A tryptophan near the start of the target chain was the largest side chain at a site built from strands and helices and rich in arginine and lysine. The target was the plasmid stabilization protein ParE from Alphaproteobacteria, and the starting design was a 63-residue helical minibinder.

Target sequence: MTWRLTKAANADLVRILRESKKLFGAVRAAAYGREFRAAFDFLAEHPRAARERRDLSPPVRLHPVRSHVIVYVVDESDDVAVVRIRHAREDWIVNPV

Starting binder sequence: MEELIEELKRIVERVEKGGGSSPELERFLERLEKRMEKEPDDNQYFTEEFLQILFEIFEKMAA

Computed backbone of the complex, before any changes:
């Protein structure tokens, strides 16, 4: 039942929410934050819901949230480690993680 | 990190009282973003508790 974000993933999330607030206001940013929280809780309960993308280097699992994708791995204790939160459209071509 | 959590809790408290709203949160988030850029990669600053409080602030601002 646990999830955690790496330093990089935390920085990604803060930037995304801050930019969302700037562009769309606090109401929309709060809704987006709630969706991220719900996604993290869901992954903690179903850590292997997304298949492992072994064609990526390193292999990771991907879970979309609106225009972003949660990039995560499952550790030895079946806990979810969110490694990055990437924009869905451009990050896949150059750096999957 | 404990200092960041304590600062967030004070911001939550002021928002609940109607006094410390959007500008204080904006300044905090800006400082946080810059701190993350300067810190070593091996620091664990963002826990479930920290993110829970951060999302709570966003929810209270939306109300």
């Amino acid at each position: 039942m646990t999830w955690r974000l790496t330093k990089a993933a935390n920085a990604d999330l803060v930037r995304i929410l801050r930019e969302s607030k700037k562009l769309f206001g606090a109401v929309r940013a709060a809704a987006y934050g709630r969706e991220f929280r719900a996604a993290f809780d869901f992954l903690a309960e179903h850590p292997r819901a997304a298949r492992e993308r072994r064609d990526l280097s390193p292999p990771v699992r991907l879970h979309p949230v609106r225009s972003h994708v949660i990039v995560y791995v499952v550790d030895e204790s079946d806990d979810v480690a969110v490694v990055r939160i990437r924009h869905a459209r451009e990050d896949w071509i150059v750096n999957p993680v | 990190m404990e200092e960041l959590i304590e600062e967030l809790k004070r911001i939550v408290e002021r928002v609940e009282k109607g006094g410390g709203s959007s500008p204080e949160l904006e300044r905090f988030l800006e400082r946080l973003e810059k701190r993350m850029e300067k810190e070593p990669d091996d620091n664990q600053y963002f826990t479930e508790e920290f993110l829970q409080i951060l999302f709570e602030i966003f929810e209270k601002m939306a109300a």

Every structure and every effect on binding came from a predictive model's assessment of the interface, and none was measured. Each variant was made from the best design so far, called the baseline, and compared with it.

## Variant 1

Gln52 to Glu and Glu59 to Asp, both in the binder's third helix: predicted binding was about level with the baseline. Neither the starting design nor this variant could be placed reliably on the target, so there were no contacts to interpret. Neither change was kept.

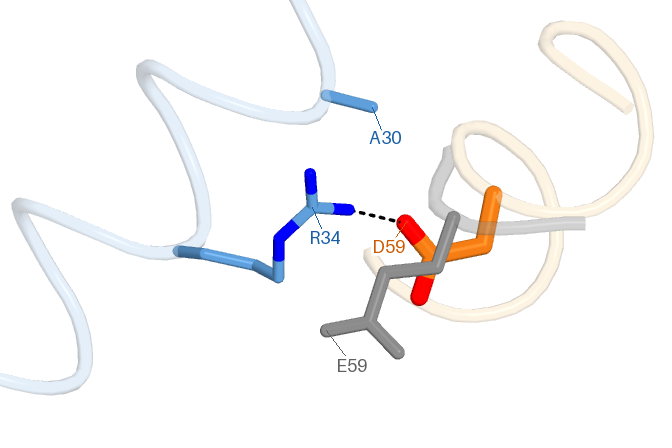
Binder Glu59 to Asp near target Ala30 and Arg34, with the old side chain gray, the new one orange and target residues blue. Only one of the repeated predictions is pictured each time, with dashes for its possible hydrogen bonds; the description keeps to bonds found in a majority of the models.

## Variant 2

With Leu32 to Lys in the second helix and Glu59 to Gln in the third, the binder was predicted to engage the target less well. Its position remained uncertain, leaving the decline unexplained, and the starting design stayed as the baseline.

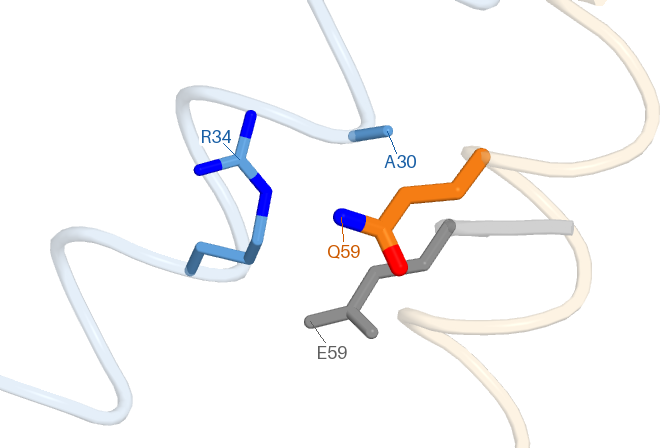
Binder Glu59 to Gln, shown with target Ala30 and Arg34.

## Variant 3

Bearing Met36 to Leu in the second helix and Gln44 to Glu in the following loop, the binder was predicted to bind more strongly. A defined binding arrangement appeared, with Leu36 resting against target Lys7, Asn10 and Ala11 and Glu44 forming a salt bridge to that lysine. Leucine's less flexible shape, the charge pairing or both may have helped. Both changes were carried forward.

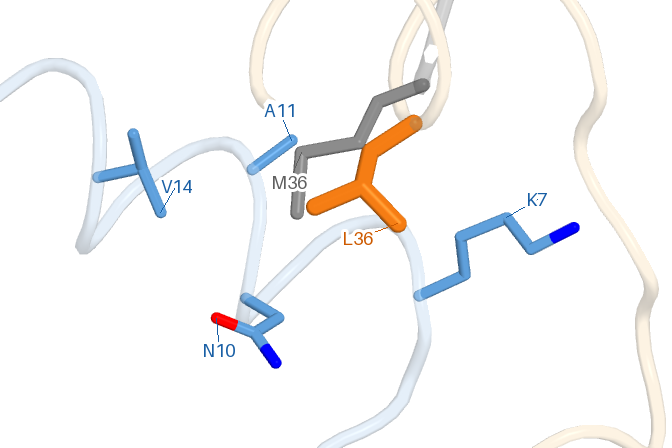
Binder Met36 to Leu beside target Lys7, Asn10, Ala11 and Val14.

## Variant 4

Leu36 to Val, on its own: a predicted regression from the baseline. Leucine had lain against target Lys7, Asn10 and Ala11, whereas with valine the binder could no longer be placed with confidence. Valine is shorter and less suited to a helix, so it may have lacked the reach or unsettled the backbone. Leucine stayed.

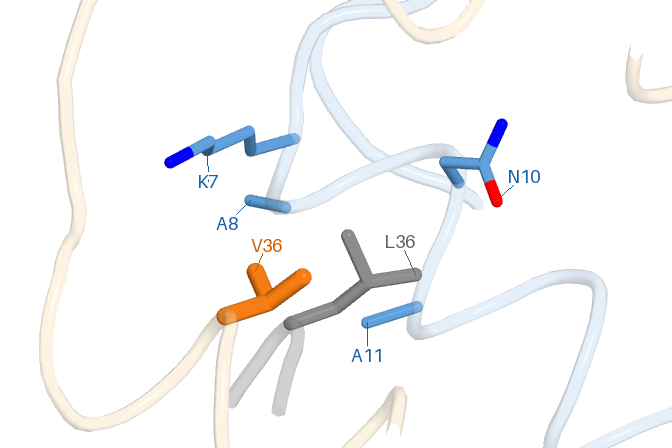
Binder Leu36 to Val, with target Lys7, Ala8, Asn10 and Ala11.

## Variant 5

With Glu33 to Gln in the binder's second helix, modelled engagement of the target improved. Both side chains lay against target Val14 and Arg15, but a salt bridge to target Arg18 became a hydrogen bond. Elsewhere, binder Glu26 gained a salt bridge to target Lys21, while binder Glu48 packed against target Arg37 and binder Gln52 hydrogen-bonded to it. The neutral amide may have let the binder settle into a better overall fit. Gln33 joined the baseline.

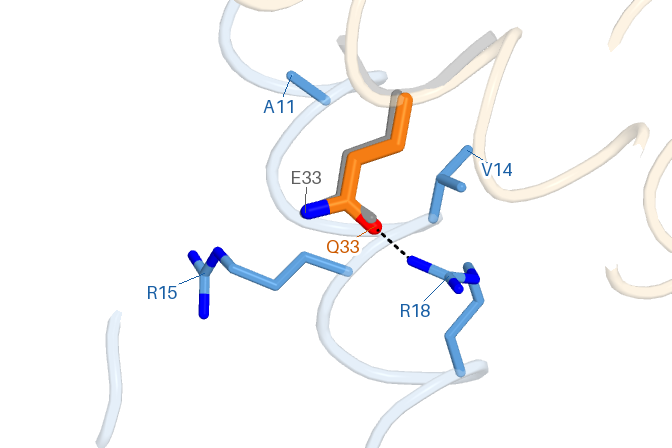
Binder Glu33 to Gln among target Ala11, Val14, Arg15 and Arg18.

## Variant 6

Carrying Phe50 to Asp and Ala62 to Asn in its third helix, the binder was expected to bind far less strongly. Phe50 had covered target Asn10, but aspartate found no lasting partner. Asn62 kept alanine's contact with target Val27 and lost target Ala26. Binder contacts with target Lys21, Arg37 and Ala81 also went, although binder Asp41 gained a hydrogen bond to the backbone of target Ala8. Replacing an interface ring with a small charged group was a plausible cause, though it was not tested alone. Both changes were dropped.

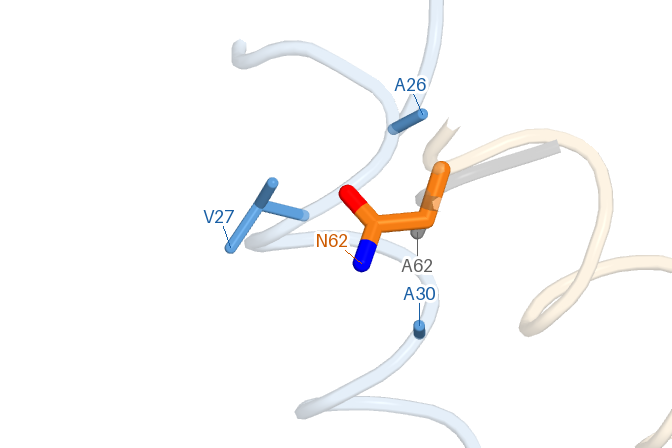
Binder Ala62 to Asn near target Ala26, Val27 and Ala30.

## Variant 7

Gln33 to Trp in the second helix and Glu48 to Met in the third: a step back in computed binding. The binder sat differently on the target. Position 33 left target Val14, Arg15 and Arg18 for Leu17, Lys21, Ala26, Ala29 and Ala30. Position 48 gave up target Trp3 and a salt bridge to target Arg37, meeting target Asn10 instead. The bulky indole, the lost charge or both may have driven the shift. The baseline stood.

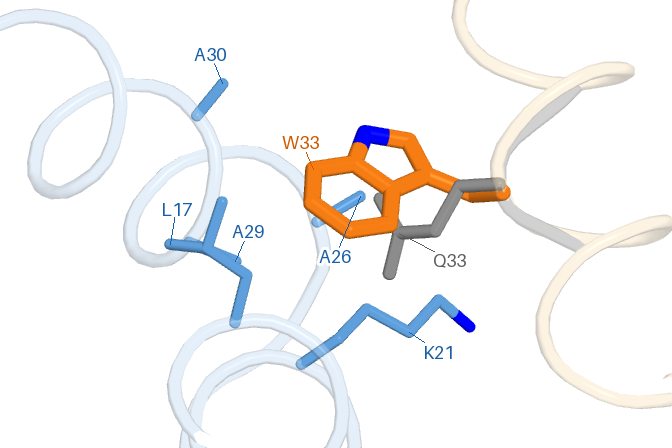
Binder Gln33 to Trp, with the old binder laid onto the new pose, beside target Leu17, Lys21, Ala26, Ala29 and Ala30.

## Variant 8

With Phe46 to Ile in the loop and Leu51 to Ala in the third helix, the binder was predicted to engage the target better. Ile46 preserved the backbone hydrogen bond to target Leu5 and the packing against target Lys7 and Asn10. Ala51 still touched target Trp3 but no longer reached target Leu5 or Phe40.

New packing joined binder Glu44 to target Lys7, binder Gln52 to target Trp3 and binder Phe55 to target Phe36. Meanwhile, binder Glu26 lost its bridge to target Lys21, and binder Leu36 and Glu48 stopped packing against target Lys7 and Arg37, respectively. Smaller side chains may have let the third helix seat more closely, but neither change could be credited alone. Both were kept.

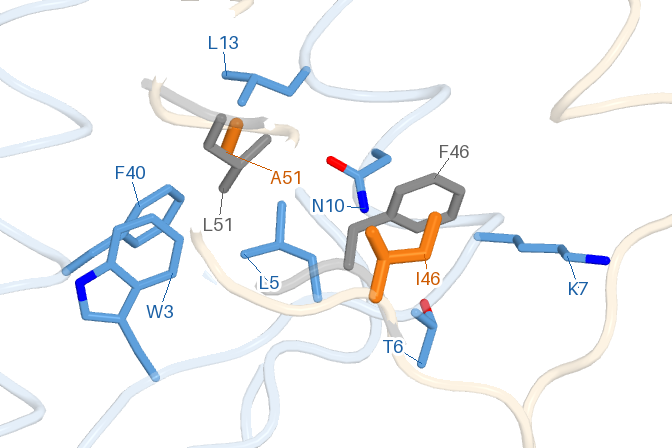
Binder Phe46 to Ile and Leu51 to Ala, with target residues including Trp3, Leu5, Lys7, Asn10 and Phe40.

## Variant 9

Bearing Gln33 to Val and Phe58 to Asp, the binder was predicted to bind much more weakly. Gln33 had hydrogen-bonded to target Arg18, and Phe58, in the third helix, had nestled among target Leu17, Arg18, Lys21 and Ala29. No dependable placement remained. Valine cannot make that hydrogen bond and aspartate lacks the ring's nonpolar surface, so either could have contributed. Neither was retained.

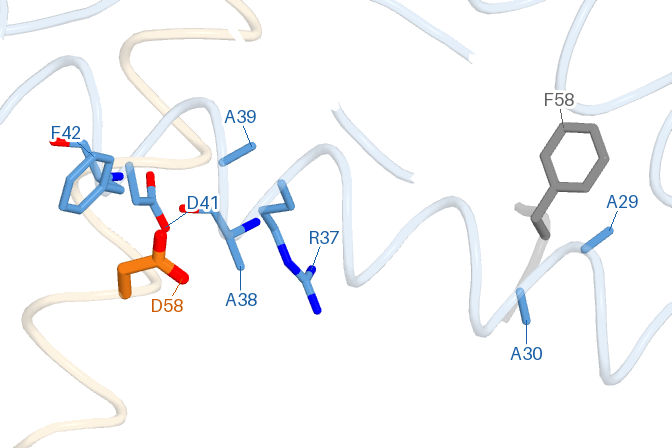
Binder Phe58 to Asp, with the variant laid onto the earlier design's pose, and target residues including Ala29, Ala30, Arg37 and Phe42.

## Variant 10

Gln33 to Glu, together with Tyr45 to Ile in the loop: a predicted decline from the baseline. Glu33 restored the salt bridge to target Arg18. Ile45 held on to target Arg4 and Thr6 but lost tyrosine's contacts with target Leu5 and Ala81. Gains elsewhere, at target Lys7 and Arg15, evidently did not compensate. The result fitted the earlier preference for glutamine, although reduced coverage of the target strands may also have mattered. Both changes were discarded.

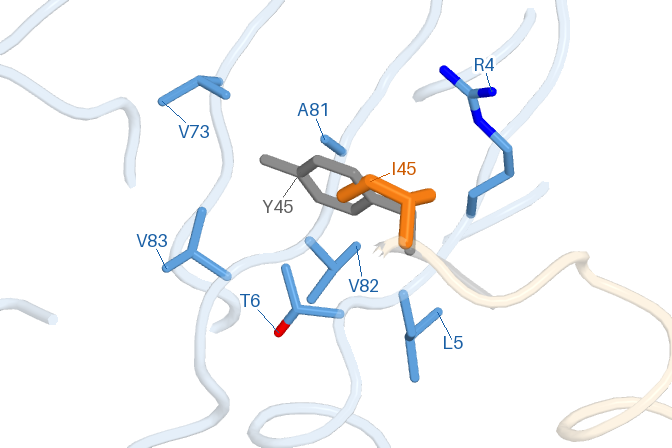
Binder Tyr45 to Ile, with target residues including Arg4, Leu5, Thr6 and Ala81.

## Variant 11

With Glu26 to Ala in the second helix and Gln52 to Glu, the modelled binder engaged the target less well. Ala26 only grazed target Arg18, where glutamate had made a salt bridge. Glu52 stayed against target Trp3 and added packing and a salt bridge with target Arg37. The new charge pair may have been worth less than the lost one. The baseline was unchanged.

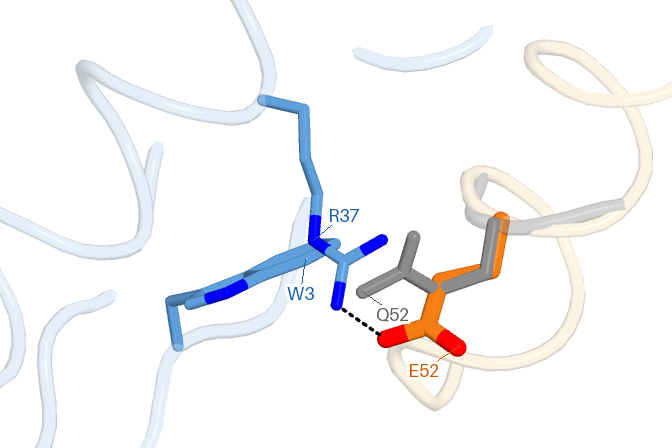
Binder Gln52 to Glu beside target Trp3 and Arg37.

## Variant 12

Carrying Asp41 to Tyr in the loop, the binder was expected to bind with about the same strength. Aspartate had only brushed target Lys7, and tyrosine made no consistent contact, suggesting a peripheral position. Binder Glu44 traded its packing and salt bridge with target Lys7 for a backbone hydrogen bond, and binder Tyr45 lost target Leu5. The change was not adopted.

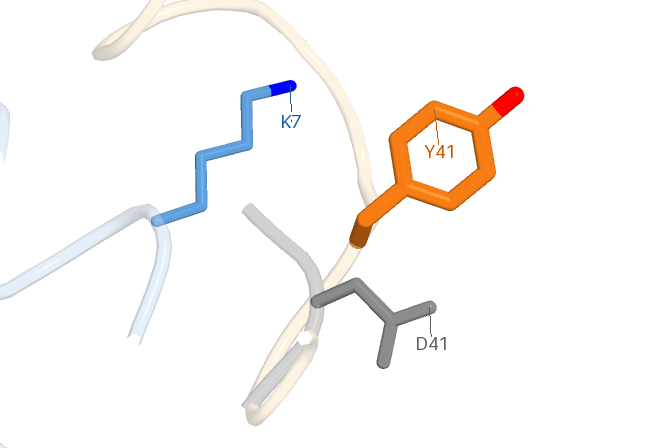
Binder Asp41 to Tyr near target Lys7.

## Variant 13

Leu36 to His and Glu48 to Tyr: a large regression in predicted binding. Leu36 had sat against target Asn10 and Ala11, and Glu48 against target Trp3, but the variant had no well-defined position. As with valine earlier, histidine may have fitted poorly where leucine had lain, though the bulky tyrosine could also have interfered. Both were set aside.

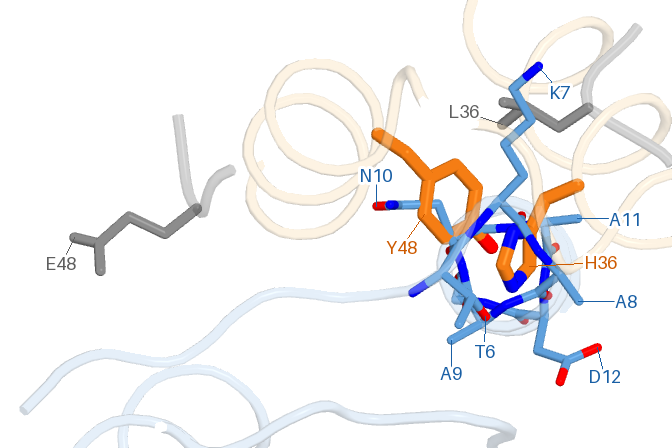
Binder Leu36 to His and Glu48 to Tyr, with the variant laid onto the earlier design's pose, beside target Thr6 through Leu13.

## Variant 14

With Ala51 to Lys and Phe58 to Tyr in place, computed engagement of the target was far worse. Ala51 had touched target Trp3, and Phe58 had lain among target Leu17, Arg18, Lys21 and Ala29. The variant could not be positioned reliably. A long charged chain at 51 or an added hydroxyl at 58 may have been hard to bury. Neither change was kept.

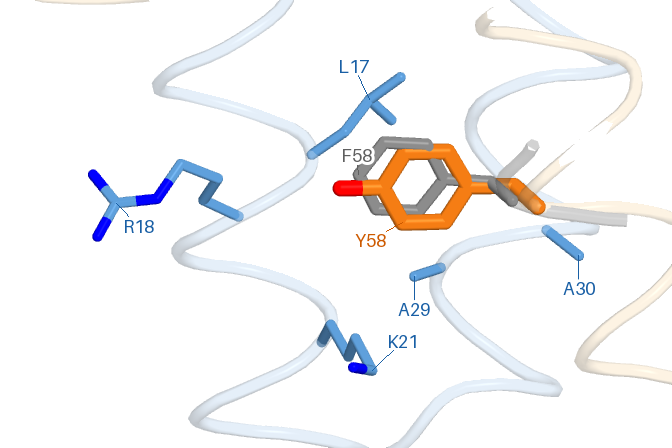
Binder Phe58 to Tyr among target Leu17, Arg18, Lys21, Ala29 and Ala30.

## Variant 15

Bearing Glu39 to Lys in the loop and Glu48 to Lys, the binder was predicted to bind more strongly. Position 39 went from a glancing contact with target Lys7 to no regular contact. Lys48 remained against target Trp3 and added a hydrogen bond to target Thr2, while binder Ser21 gained one to target Lys21. At target Lys7, binder Leu36 regained its packing, and binder Glu44 exchanged its packing and salt bridge for a backbone hydrogen bond.

Lysine can lay its carbon chain along a ring while its tip donates a hydrogen bond, which may have suited position 48, although the changes were not separated. Both entered the baseline.

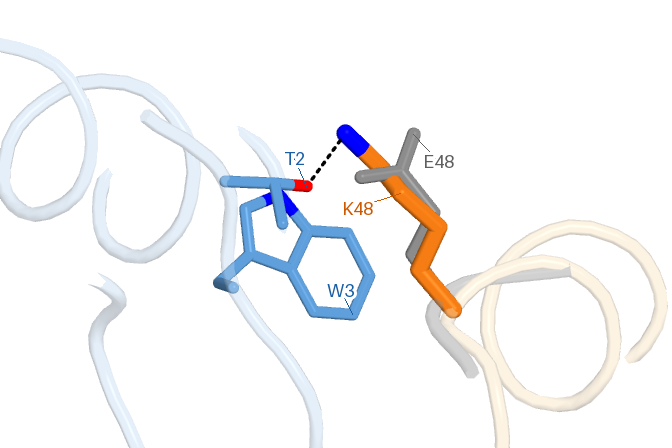
Binder Glu48 to Lys beside target Thr2 and Trp3.

## Variant 16

Tyr45 to Phe and Gln52 to Trp: weaker predicted binding than the baseline. Phe45 kept tyrosine's contacts with target Arg4, Leu5, Thr6 and Ala81, and Trp52 reached target Arg37 as well as Trp3. Binder Ile46 gained packing against target Asn10, while binder Ser21 lost its hydrogen bond to target Lys21. These contacts did not clearly explain the decline. Both changes were dropped.

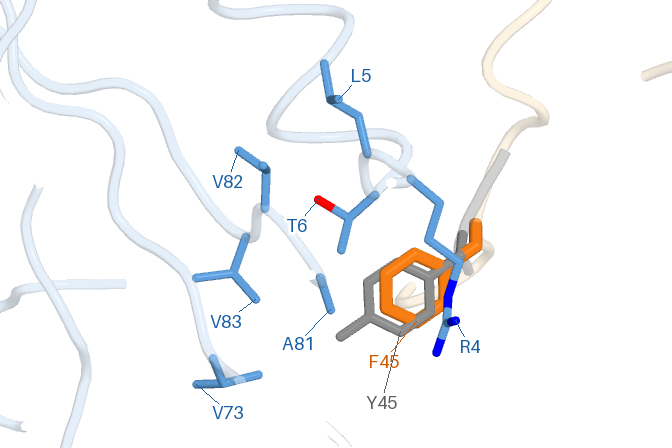
Binder Tyr45 to Phe, with target residues including Arg4, Leu5, Thr6 and Ala81.

## The final design

Variant 15 was the best overall, with a confidently modelled interface and far better predicted binding than the start. It carried Glu33 to Gln, Met36 to Leu, Glu39 to Lys, Gln44 to Glu, Phe46 to Ile, Glu48 to Lys and Leu51 to Ala.

Final binder sequence: MEELIEELKRIVERVEKGGGSSPELERFLERLQKRLEKKPDDNEYITKEFAQILFEIFEKMAA

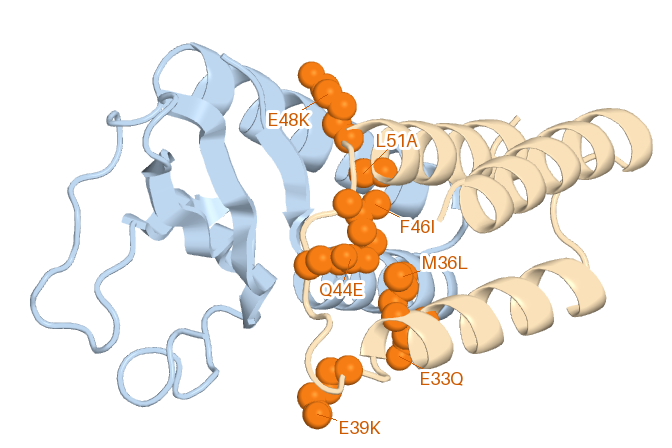
The whole final complex, with the target pale blue, the binder pale orange and side chains that differ from the start as orange spheres.

## What the predictions favored

On the binder's second helix, the predictions favored leucine at 36 against target Lys7, Asn10 and Ala11, and neutral glutamine at 33 beside target Arg18. Single changes supported both preferences, while the others rested on paired changes or contacts alone. Binder Glu26 supplied the charge partner for that arginine. In the loop, binder positions 44 and 46 made backbone hydrogen bonds to target Lys7 and Leu5, with Tyr45 between them covering the target strands.

On the third helix, the favored design met target Trp3 with lysine at 48, a small alanine at 51 and glutamine at 52. Binder Phe50, Leu54, Phe55 and Phe58 laid a nonpolar face against the target helices, though 54 and 55 were never varied, and binder Glu59 paired with target Arg34.

The predictions argued against charged side chains at binder positions 50, 51 and 58, each part of a variant with a large loss, and against valine or histidine at 36. They also gave no support to adding acids simply because the site was basic, since variants that gained salt bridges at binder position 33 or 52 were still predicted to bind less well.